Client: The target is a bacterial response regulator.

Target sequence: MKIKVLWVEDSARLELRKLTGPIYISGNYDMNLAEDATSAVRYLQSKVYDAVVLDMRLPPGIDDYWINIYRDRGEDKADARLGLELAGWMFNGRSANAPFSPPGWLTPYHVGVFTVENDNSVHSKLNELGIRVFQHKTAGLADTILIDIIKRIVEQGAGLVRAGKGESDGNPV

Starting minibinder sequence: SDDEEAKALNIEAYYLIKRMEEIEAKGEMSGGDRAEYEAIERRLEAIDRRLKVVNPGRLEAAVNQ

Predicted complex (target, then binder):
Amino acid sequence: MKIKVLWVEDSARLELRKLTGPIYISGNYDMNLAEDATSAVRYLQSKVYDAVVLDMRLPPGIDDYWINIYRDRGEDKADARLGLELAGWMFNGRSANAPFSPPGWLTPYHVGVFTVENDNSVHSKLNELGIRVFQHKTAGLADTILIDIIKRIVEQGAGLVRAGKGESDGNPV
Amino acid sequence: SDDEEAKALNIEAYYLIKRMEEIEAKGEMSGGDRAEYEAIERRLEAIDRRLKVVNPGRLEAAVNQ
């Protein structure tokens, strides 16, 4: 039975292209790649995932909602931080102005962040949203780092179910 | 299928990158090492171009435009 993964990352075919190899070699994962905020929303609304691996610095894609935010912040991934806006859309209630809603299955325990972003304010905002899995992109990361991130996310959900917390969204393990 | 091709291309790219890293670890490249490295670079560029076409996620986004 395969673990369903969404990787939201625009550099997977460029700087990070070796990280998908171990995923495919293992055979244990069914992975979709979203290269922008628009595509990430489309995948999240069409499929249920066991793990979402999210970059902070993303292009908007074709949806005007993300394009307008991106443009208002200087048309630069580092300044716009659309991955942080996606996380806010998922969990912060600020999505009331978006023309689309986050899916009911999605909780902060499904999400891990994998990003070059190392600003302490971003890390604090992610913690406030309940996102606990974080990996900084650095030189020299192991080829299996993406698998390690996915395992941390899945283990997070399994621990919550074993603890019997009724406040979880009911995501099965 | 596109899914099987994407899998094969990603696995090929992984091993090509590992070979490039092995060549780089030598420090100095022979003429043969340099030729192999450049051939790998061209192949990786071709793989990347093909993956933009056959990646199921990218294909779905293009259809919805």

Consultant: The structures and binding effects here are model predictions, so experiments might show something different.

Client: What does E21D do, in the binder's first helix?

Consultant: Predicted affinity decreases sharply. Binder Glu21 forms a salt bridge with target Lys18, and aspartate keeps it, so the contacts alone don't explain the loss. The shorter side chain may hold that bridge in a poorer geometry. The starting design remains the baseline.

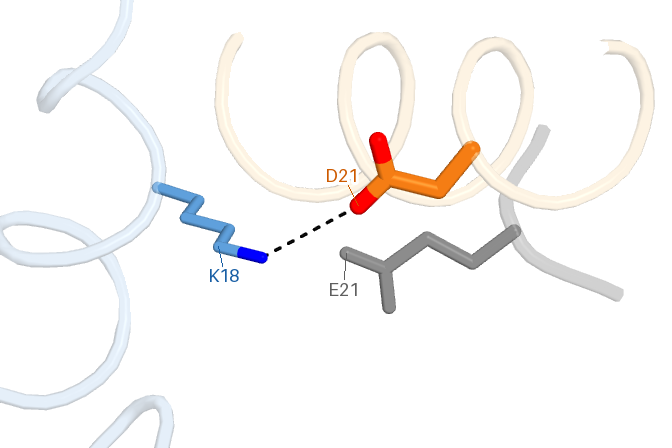
E21D beside target Lys18, with the old side chain in gray, the new one in orange and target residues in blue. These views use one predicted model apiece and draw its polar contacts as dashes; the discussion ignores those that don't recur across predictions.

Client: How about E21R?

Consultant: It is predicted to be severely damaging. This candidate cannot be placed reliably on the target, so its contacts are unknown. Arginine removes the negative charge that pairs with target Lys18 and may repel it instead.

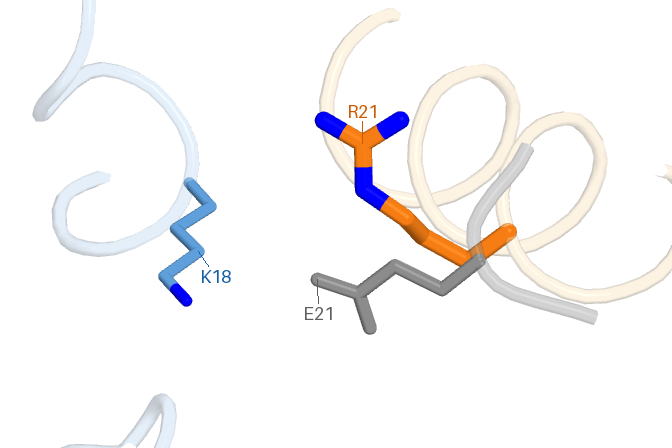
E21R near target Lys18.

Client: And E21H?

Consultant: That is also expected to reduce affinity greatly, again with an uncertain binding arrangement. Histidine is mostly neutral, so it presumably cannot replace the salt bridge to target Lys18. The binder keeps Glu21.

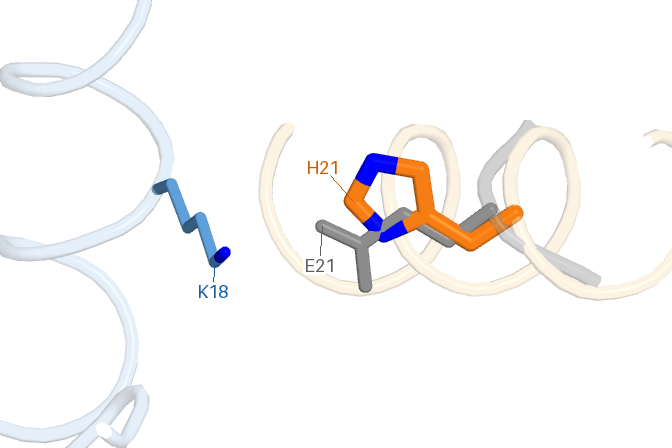
E21H with target Lys18.

Client: What happens with G57Y, in the second helix?

Consultant: Predicted affinity decreases, so glycine stays. Binder Gly57 hydrogen-bonds through its backbone to target Tyr43. Tyrosine instead rests against target Arg13, Leu33 and Tyr43, while binder Leu44 loses touch with target Arg17. The added packing apparently doesn't repay those losses.

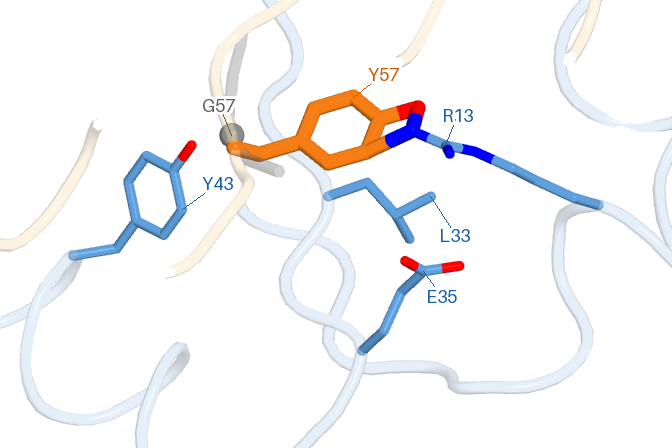
G57Y among target Arg13, Leu33, Glu35 and Tyr43.

Client: What about A13Q, in the first helix?

Consultant: Predicted affinity increases greatly, and this candidate becomes the baseline. Binder Ala13 has no consistent contact, whereas glutamine lies against target Arg17 and hydrogen-bonds to its backbone. Its greater reach and amide tip probably turn an idle position into an anchor.

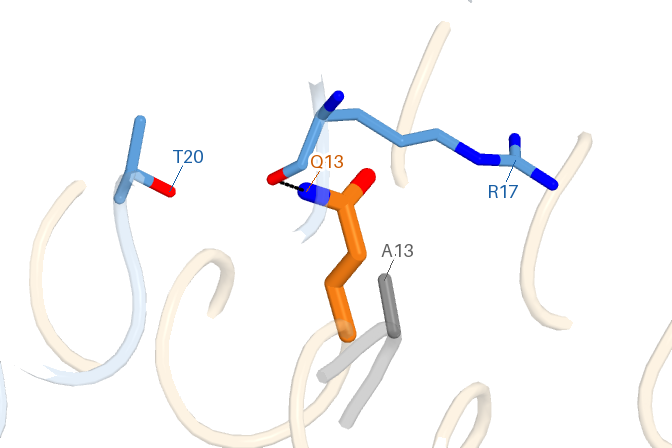
A13Q beside target Arg17 and Thr20.

Client: On that baseline, how does N10H fare?

Consultant: It is predicted to be tolerated, with no clear gain, and isn't kept. Like asparagine, histidine hydrogen-bonds to target Thr20 and touches target Tyr24, which may be why it substitutes easily. It adds packing against Thr20, and binder Lys52 and Leu59 gain contacts, without evident benefit.

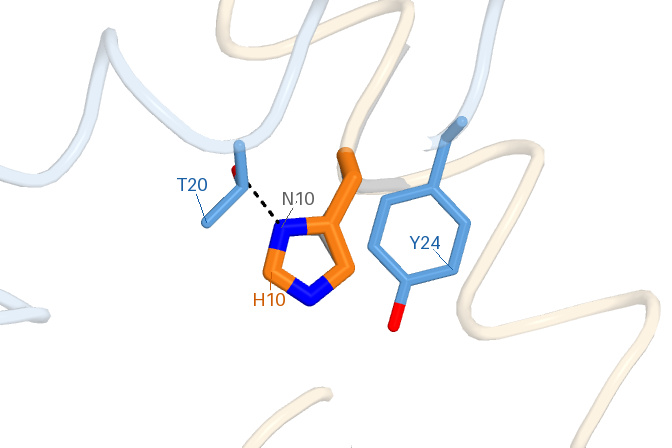
N10H with target Thr20 and Tyr24.

Client: And I11V, next door?

Consultant: Predicted affinity is about unchanged, and Ile11 stays in the binder. Valine is smaller but still branched and hydrophobic, and it covers the same target residues, Tyr24 and Ile25.

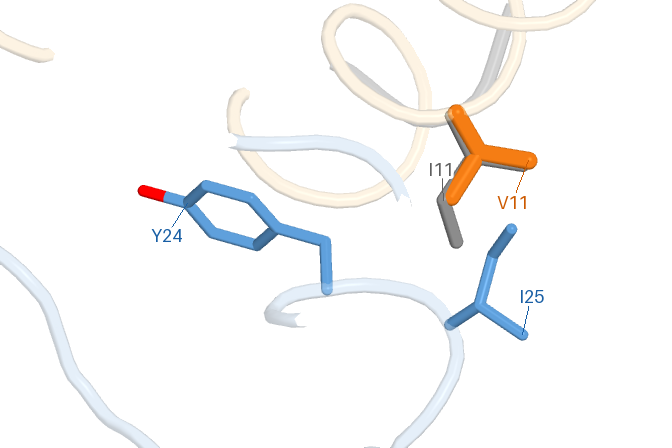
I11V against target Tyr24 and Ile25.

Client: What if the substitution is I11E?

Consultant: It is expected to reduce affinity and is dropped. Glutamate still touches target Ile25 but loses target Tyr24, although binder Lys7 gains a hydrogen bond to that tyrosine's backbone. A charged group probably suits this hydrophobic patch less well than isoleucine or valine.

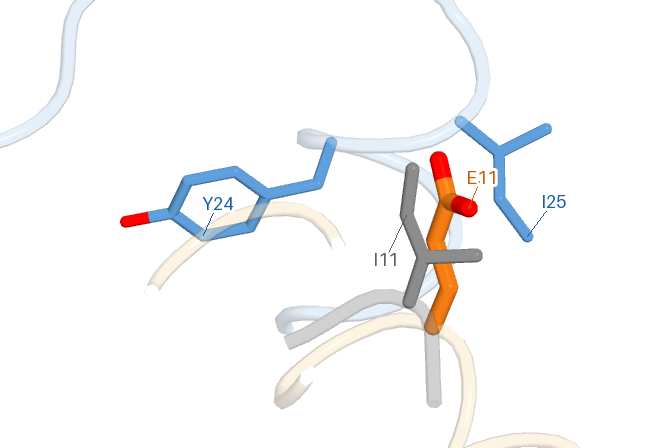
I11E beside target Tyr24 and Ile25.

Client: How does Y15E+L59Y+E60Y do, spanning both helices?

Consultant: The combination is predicted to be damaging, so the baseline holds. Binder position 15 loses its contact with target Ile25. Binder Tyr59 meets target Tyr43 in place of leucine's partners Ser39, Arg42 and Ile62. Binder Tyr60 leans on target Arg42 and Ile62, where glutamate only grazes Ile62. The binder shifts and loses its bonds to target Glu35 and Arg13. No single substitution can be blamed.

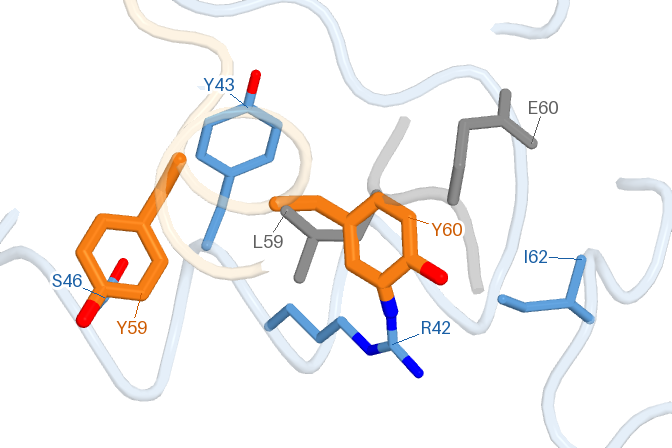
L59Y+E60Y with target Arg42, Tyr43, Ser46 and Ile62, the old binder overlaid on the new pose.

Client: What about A6Q+E21W+G57H?

Consultant: Predicted affinity decreases, and none is kept. Binder Gln6 hydrogen-bonds to target Tyr24, where alanine has no stable contact. Binder Trp21 touches target Glu15 and Lys18 but cannot form the salt bridge. Binder His57 trades glycine's backbone bond with target Glu35 for packing against Tyr43. Losing the bridge plausibly contributes, though the other substitutions and a shifted pose obscure the cause.

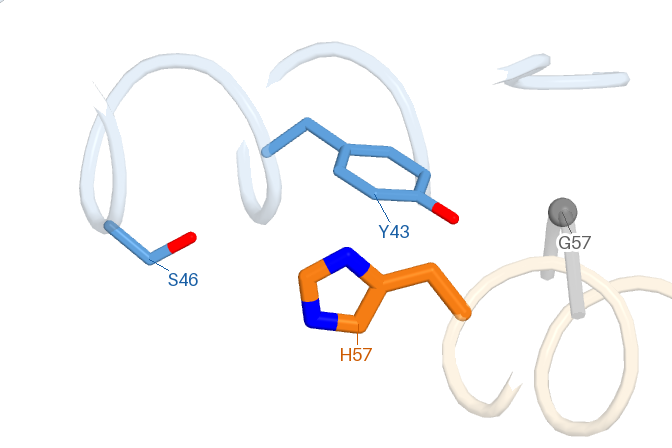
G57H near target Tyr43 and Ser46, the old binder overlaid on the new pose.

Client: And A6L+E21K+L51Y?

Consultant: This candidate is expected to reduce affinity sharply and is set aside. Binder Leu6 only brushes target Tyr24, and Tyr51 in the second helix exchanges a faint contact with target Arg13 for packing against Leu33. Binder Lys21 forms a salt bridge with target Glu15 instead of Lys18, and the pose moves. The new bridge may be a poor replacement, but its effect isn't isolated.

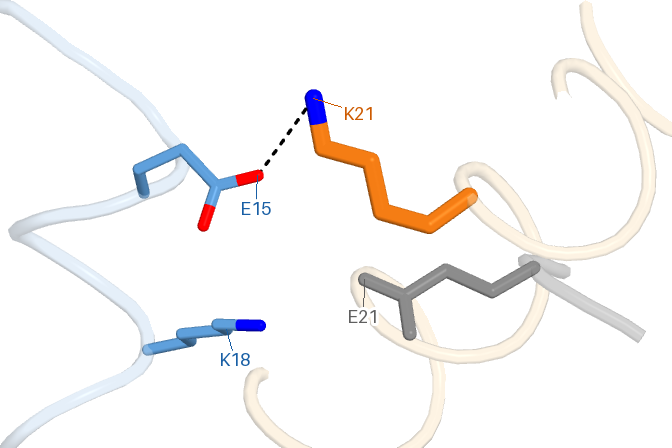
E21K with target Glu15 and Lys18.

Client: What comes of A6E+I17L+N55L?

Consultant: Predicted affinity stays about level, and the baseline stands. Binder Glu6 gains a hydrogen bond to target Tyr24, and binder Leu17 keeps isoleucine's packing against target Arg17 and Lys18. Binder Leu55 swaps a backbone bond to target Arg13 for packing against Arg13 and Leu33. The shifted binder gains a salt bridge to target Arg13 and loses one to Glu35, so gains and losses may cancel.

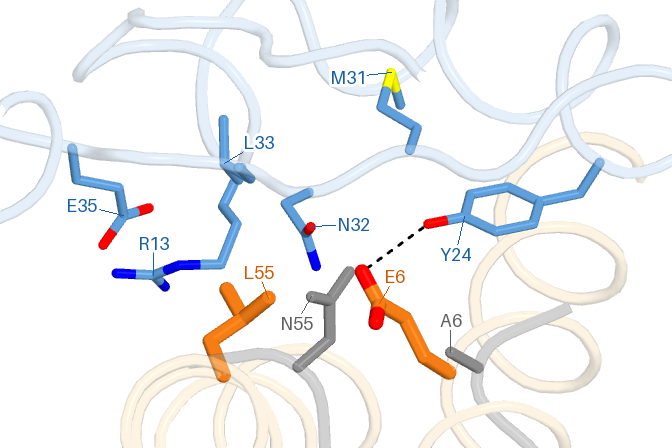
N55L+A6E with target Arg13, Tyr24, Met31, Asn32, Leu33 and Glu35.

Client: What does A61V do, near the binder's C-terminus?

Consultant: It is predicted to be tolerated, without benefit, and isn't adopted. Both side chains only skim target Ile62, so the extra bulk seems to find little to hold.

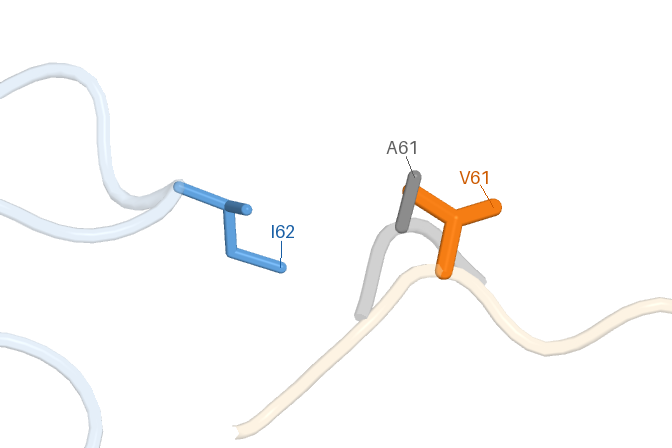
A61V near target Ile62.

Client: And K7D, in the first helix?

Consultant: Predicted affinity decreases steeply, so the binder keeps Lys7. Both residues touch target Tyr24, which leaves the loss unexplained by contacts. Lysine's long, positively charged chain may suit an aromatic ring better than a short carboxylate does.

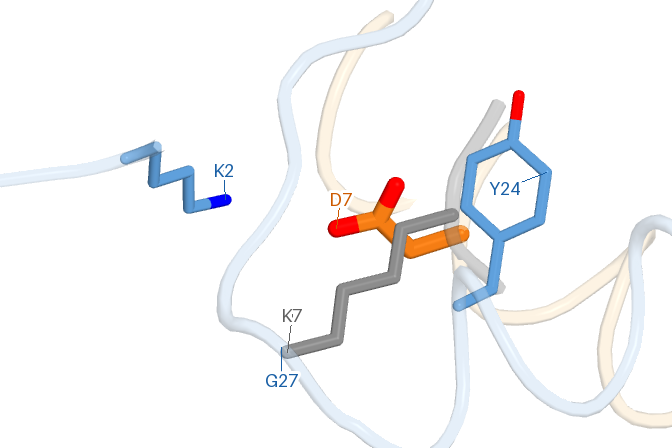
K7D with target Lys2, Tyr24 and Gly27.

Client: How does N10H+Y15F+P56A fare?

Consultant: It is predicted to be advantageous and becomes the baseline. Binder His10 keeps the hydrogen bond to target Thr20 and adds packing there. Binder Phe15 covers target Ile25 as tyrosine does, while binder Ala56 gives up proline's backbone bond to target Tyr43. The pose shifts, bringing binder Ile17 and Met20 onto target Leu14 and breaking the bonds from binder Gly57 and Arg58 to target Glu35. The new hydrophobic packing may help. N10H alone is about neutral, so the gain appears to need at least one of the other substitutions.

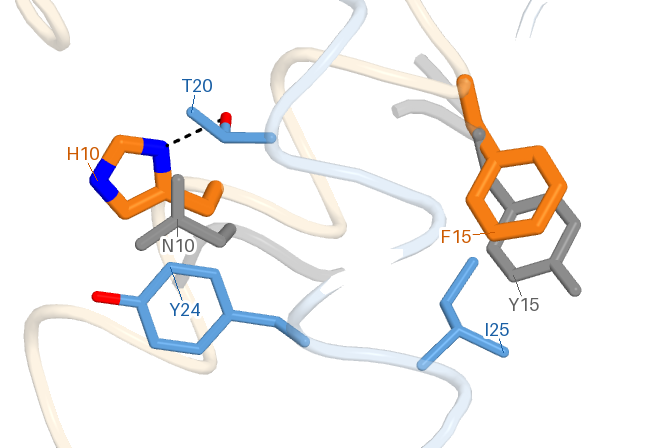
N10H+Y15F against target Thr20, Tyr24 and Ile25.

Client: From there, what about M20I+E22A+G57Q?

Consultant: Predicted affinity hardly moves, and the baseline is retained. Binder Ile20 touches target Leu14 more lightly than methionine does, apparently at little cost. Binder positions 22 and 57 have no lasting target contact before or after.

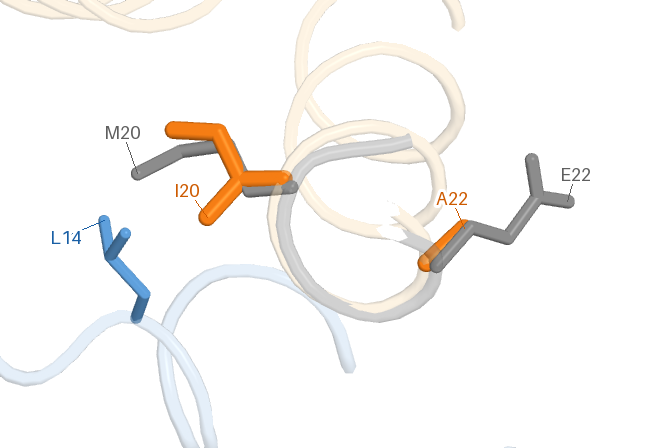
M20I+E22A with target Leu14.

Client: What happens with Y14R, midway along the first helix?

Consultant: It is expected to reduce affinity, so tyrosine stays. Binder Tyr14 spreads across target Lys18, Gly21, Pro22, Ile25 and Asp143, and hydrogen-bonds to Asp143. Arginine makes a salt bridge to that aspartate but loses Ile25. Binder Ile11 and Phe15 also come away from target Tyr24 and Ile25, respectively. The broad ring probably fits the shallow surface over target Gly21 better than a flexible charged chain.

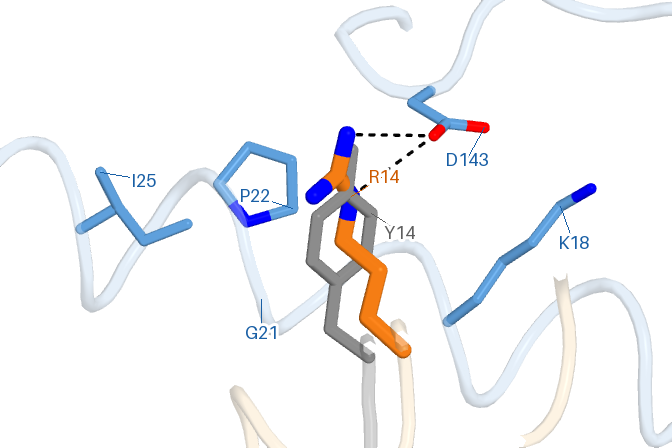
Y14R among target Lys18, Gly21, Pro22, Ile25 and Asp143.

Client: And I11V+M20H+R58L?

Consultant: The set is predicted to be tolerated, with no real change, and isn't carried forward. Binder Val11 keeps target Ile25 but loses Tyr24, and binder His20 takes over methionine's contact with target Leu14. Binder Leu58 gives up arginine's hydrogen bonds to target Tyr24 and the Met31 backbone, merely grazing Asn32 and Tyr43. Those bonds seem dispensable in this combination.

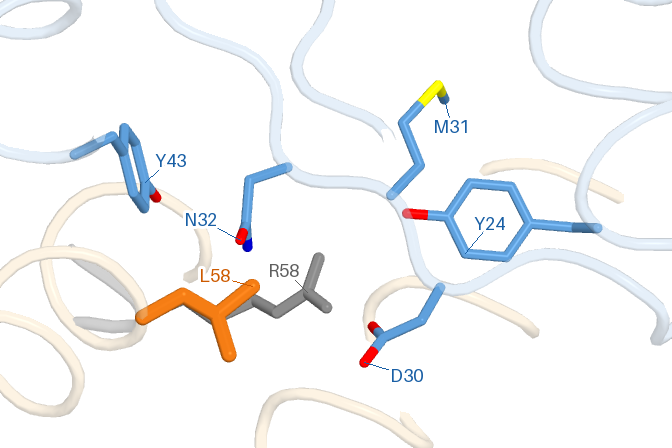
R58L with target Tyr24, Asp30, Met31, Asn32 and Tyr43.

Client: Which candidate is best overall?

Consultant: The one carrying N10H+A13Q+Y15F+P56A, which together are expected to enhance affinity greatly over the starting design. Its interface is modelled with confidence.

Final sequence: SDDEEAKALHIEQYFLIKRMEEIEAKGEMSGGDRAEYEAIERRLEAIDRRLKVVNAGRLEAAVNQ

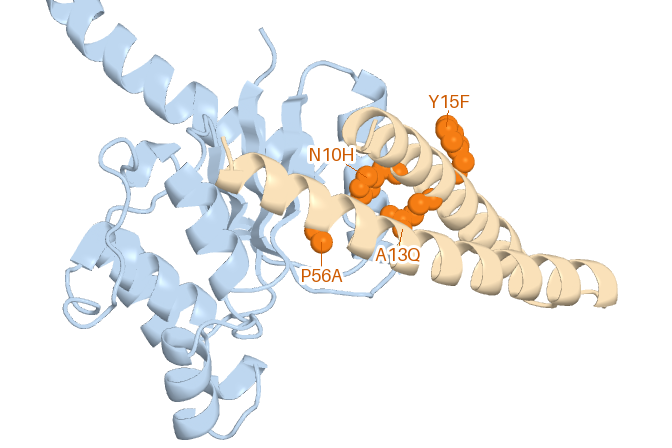
The final complex, with the target in pale blue, the binder in pale orange and side chains that differ from the start as orange spheres.

Client: What does this target want from a binder?

Consultant: The predictions favor a first helix lying along the target's helical surface from Leu14 to Ile25. At its center, binder Tyr14 combines broad ring packing with a hydrogen bond to target Asp143, which also pairs with binder Lys18. Hydrophobic side chains surround it at binder positions 11, 15 and 17, where conservative swaps appear acceptable.

They also favor polar side chains with enough reach: binder Gln13 for the backbone of target Arg17, binder Glu21 for target Lys18, and binder Lys7 against target Tyr24. Histidine or asparagine at binder position 10 supplies the hydrogen bond to target Thr20. The second helix adds contacts around target Glu35 and Tyr43, but these vary with the pose, and larger side chains there bring no clear gain.

The predictions argue against shortening binder Glu21 or removing its negative charge, and against aspartate at binder position 7, glutamate at 11, arginine at 14 and tyrosine at 57. They favor preserving the hydrophobic center and its flanking charge pairs while giving an idle position beside them a hydrogen bond to make.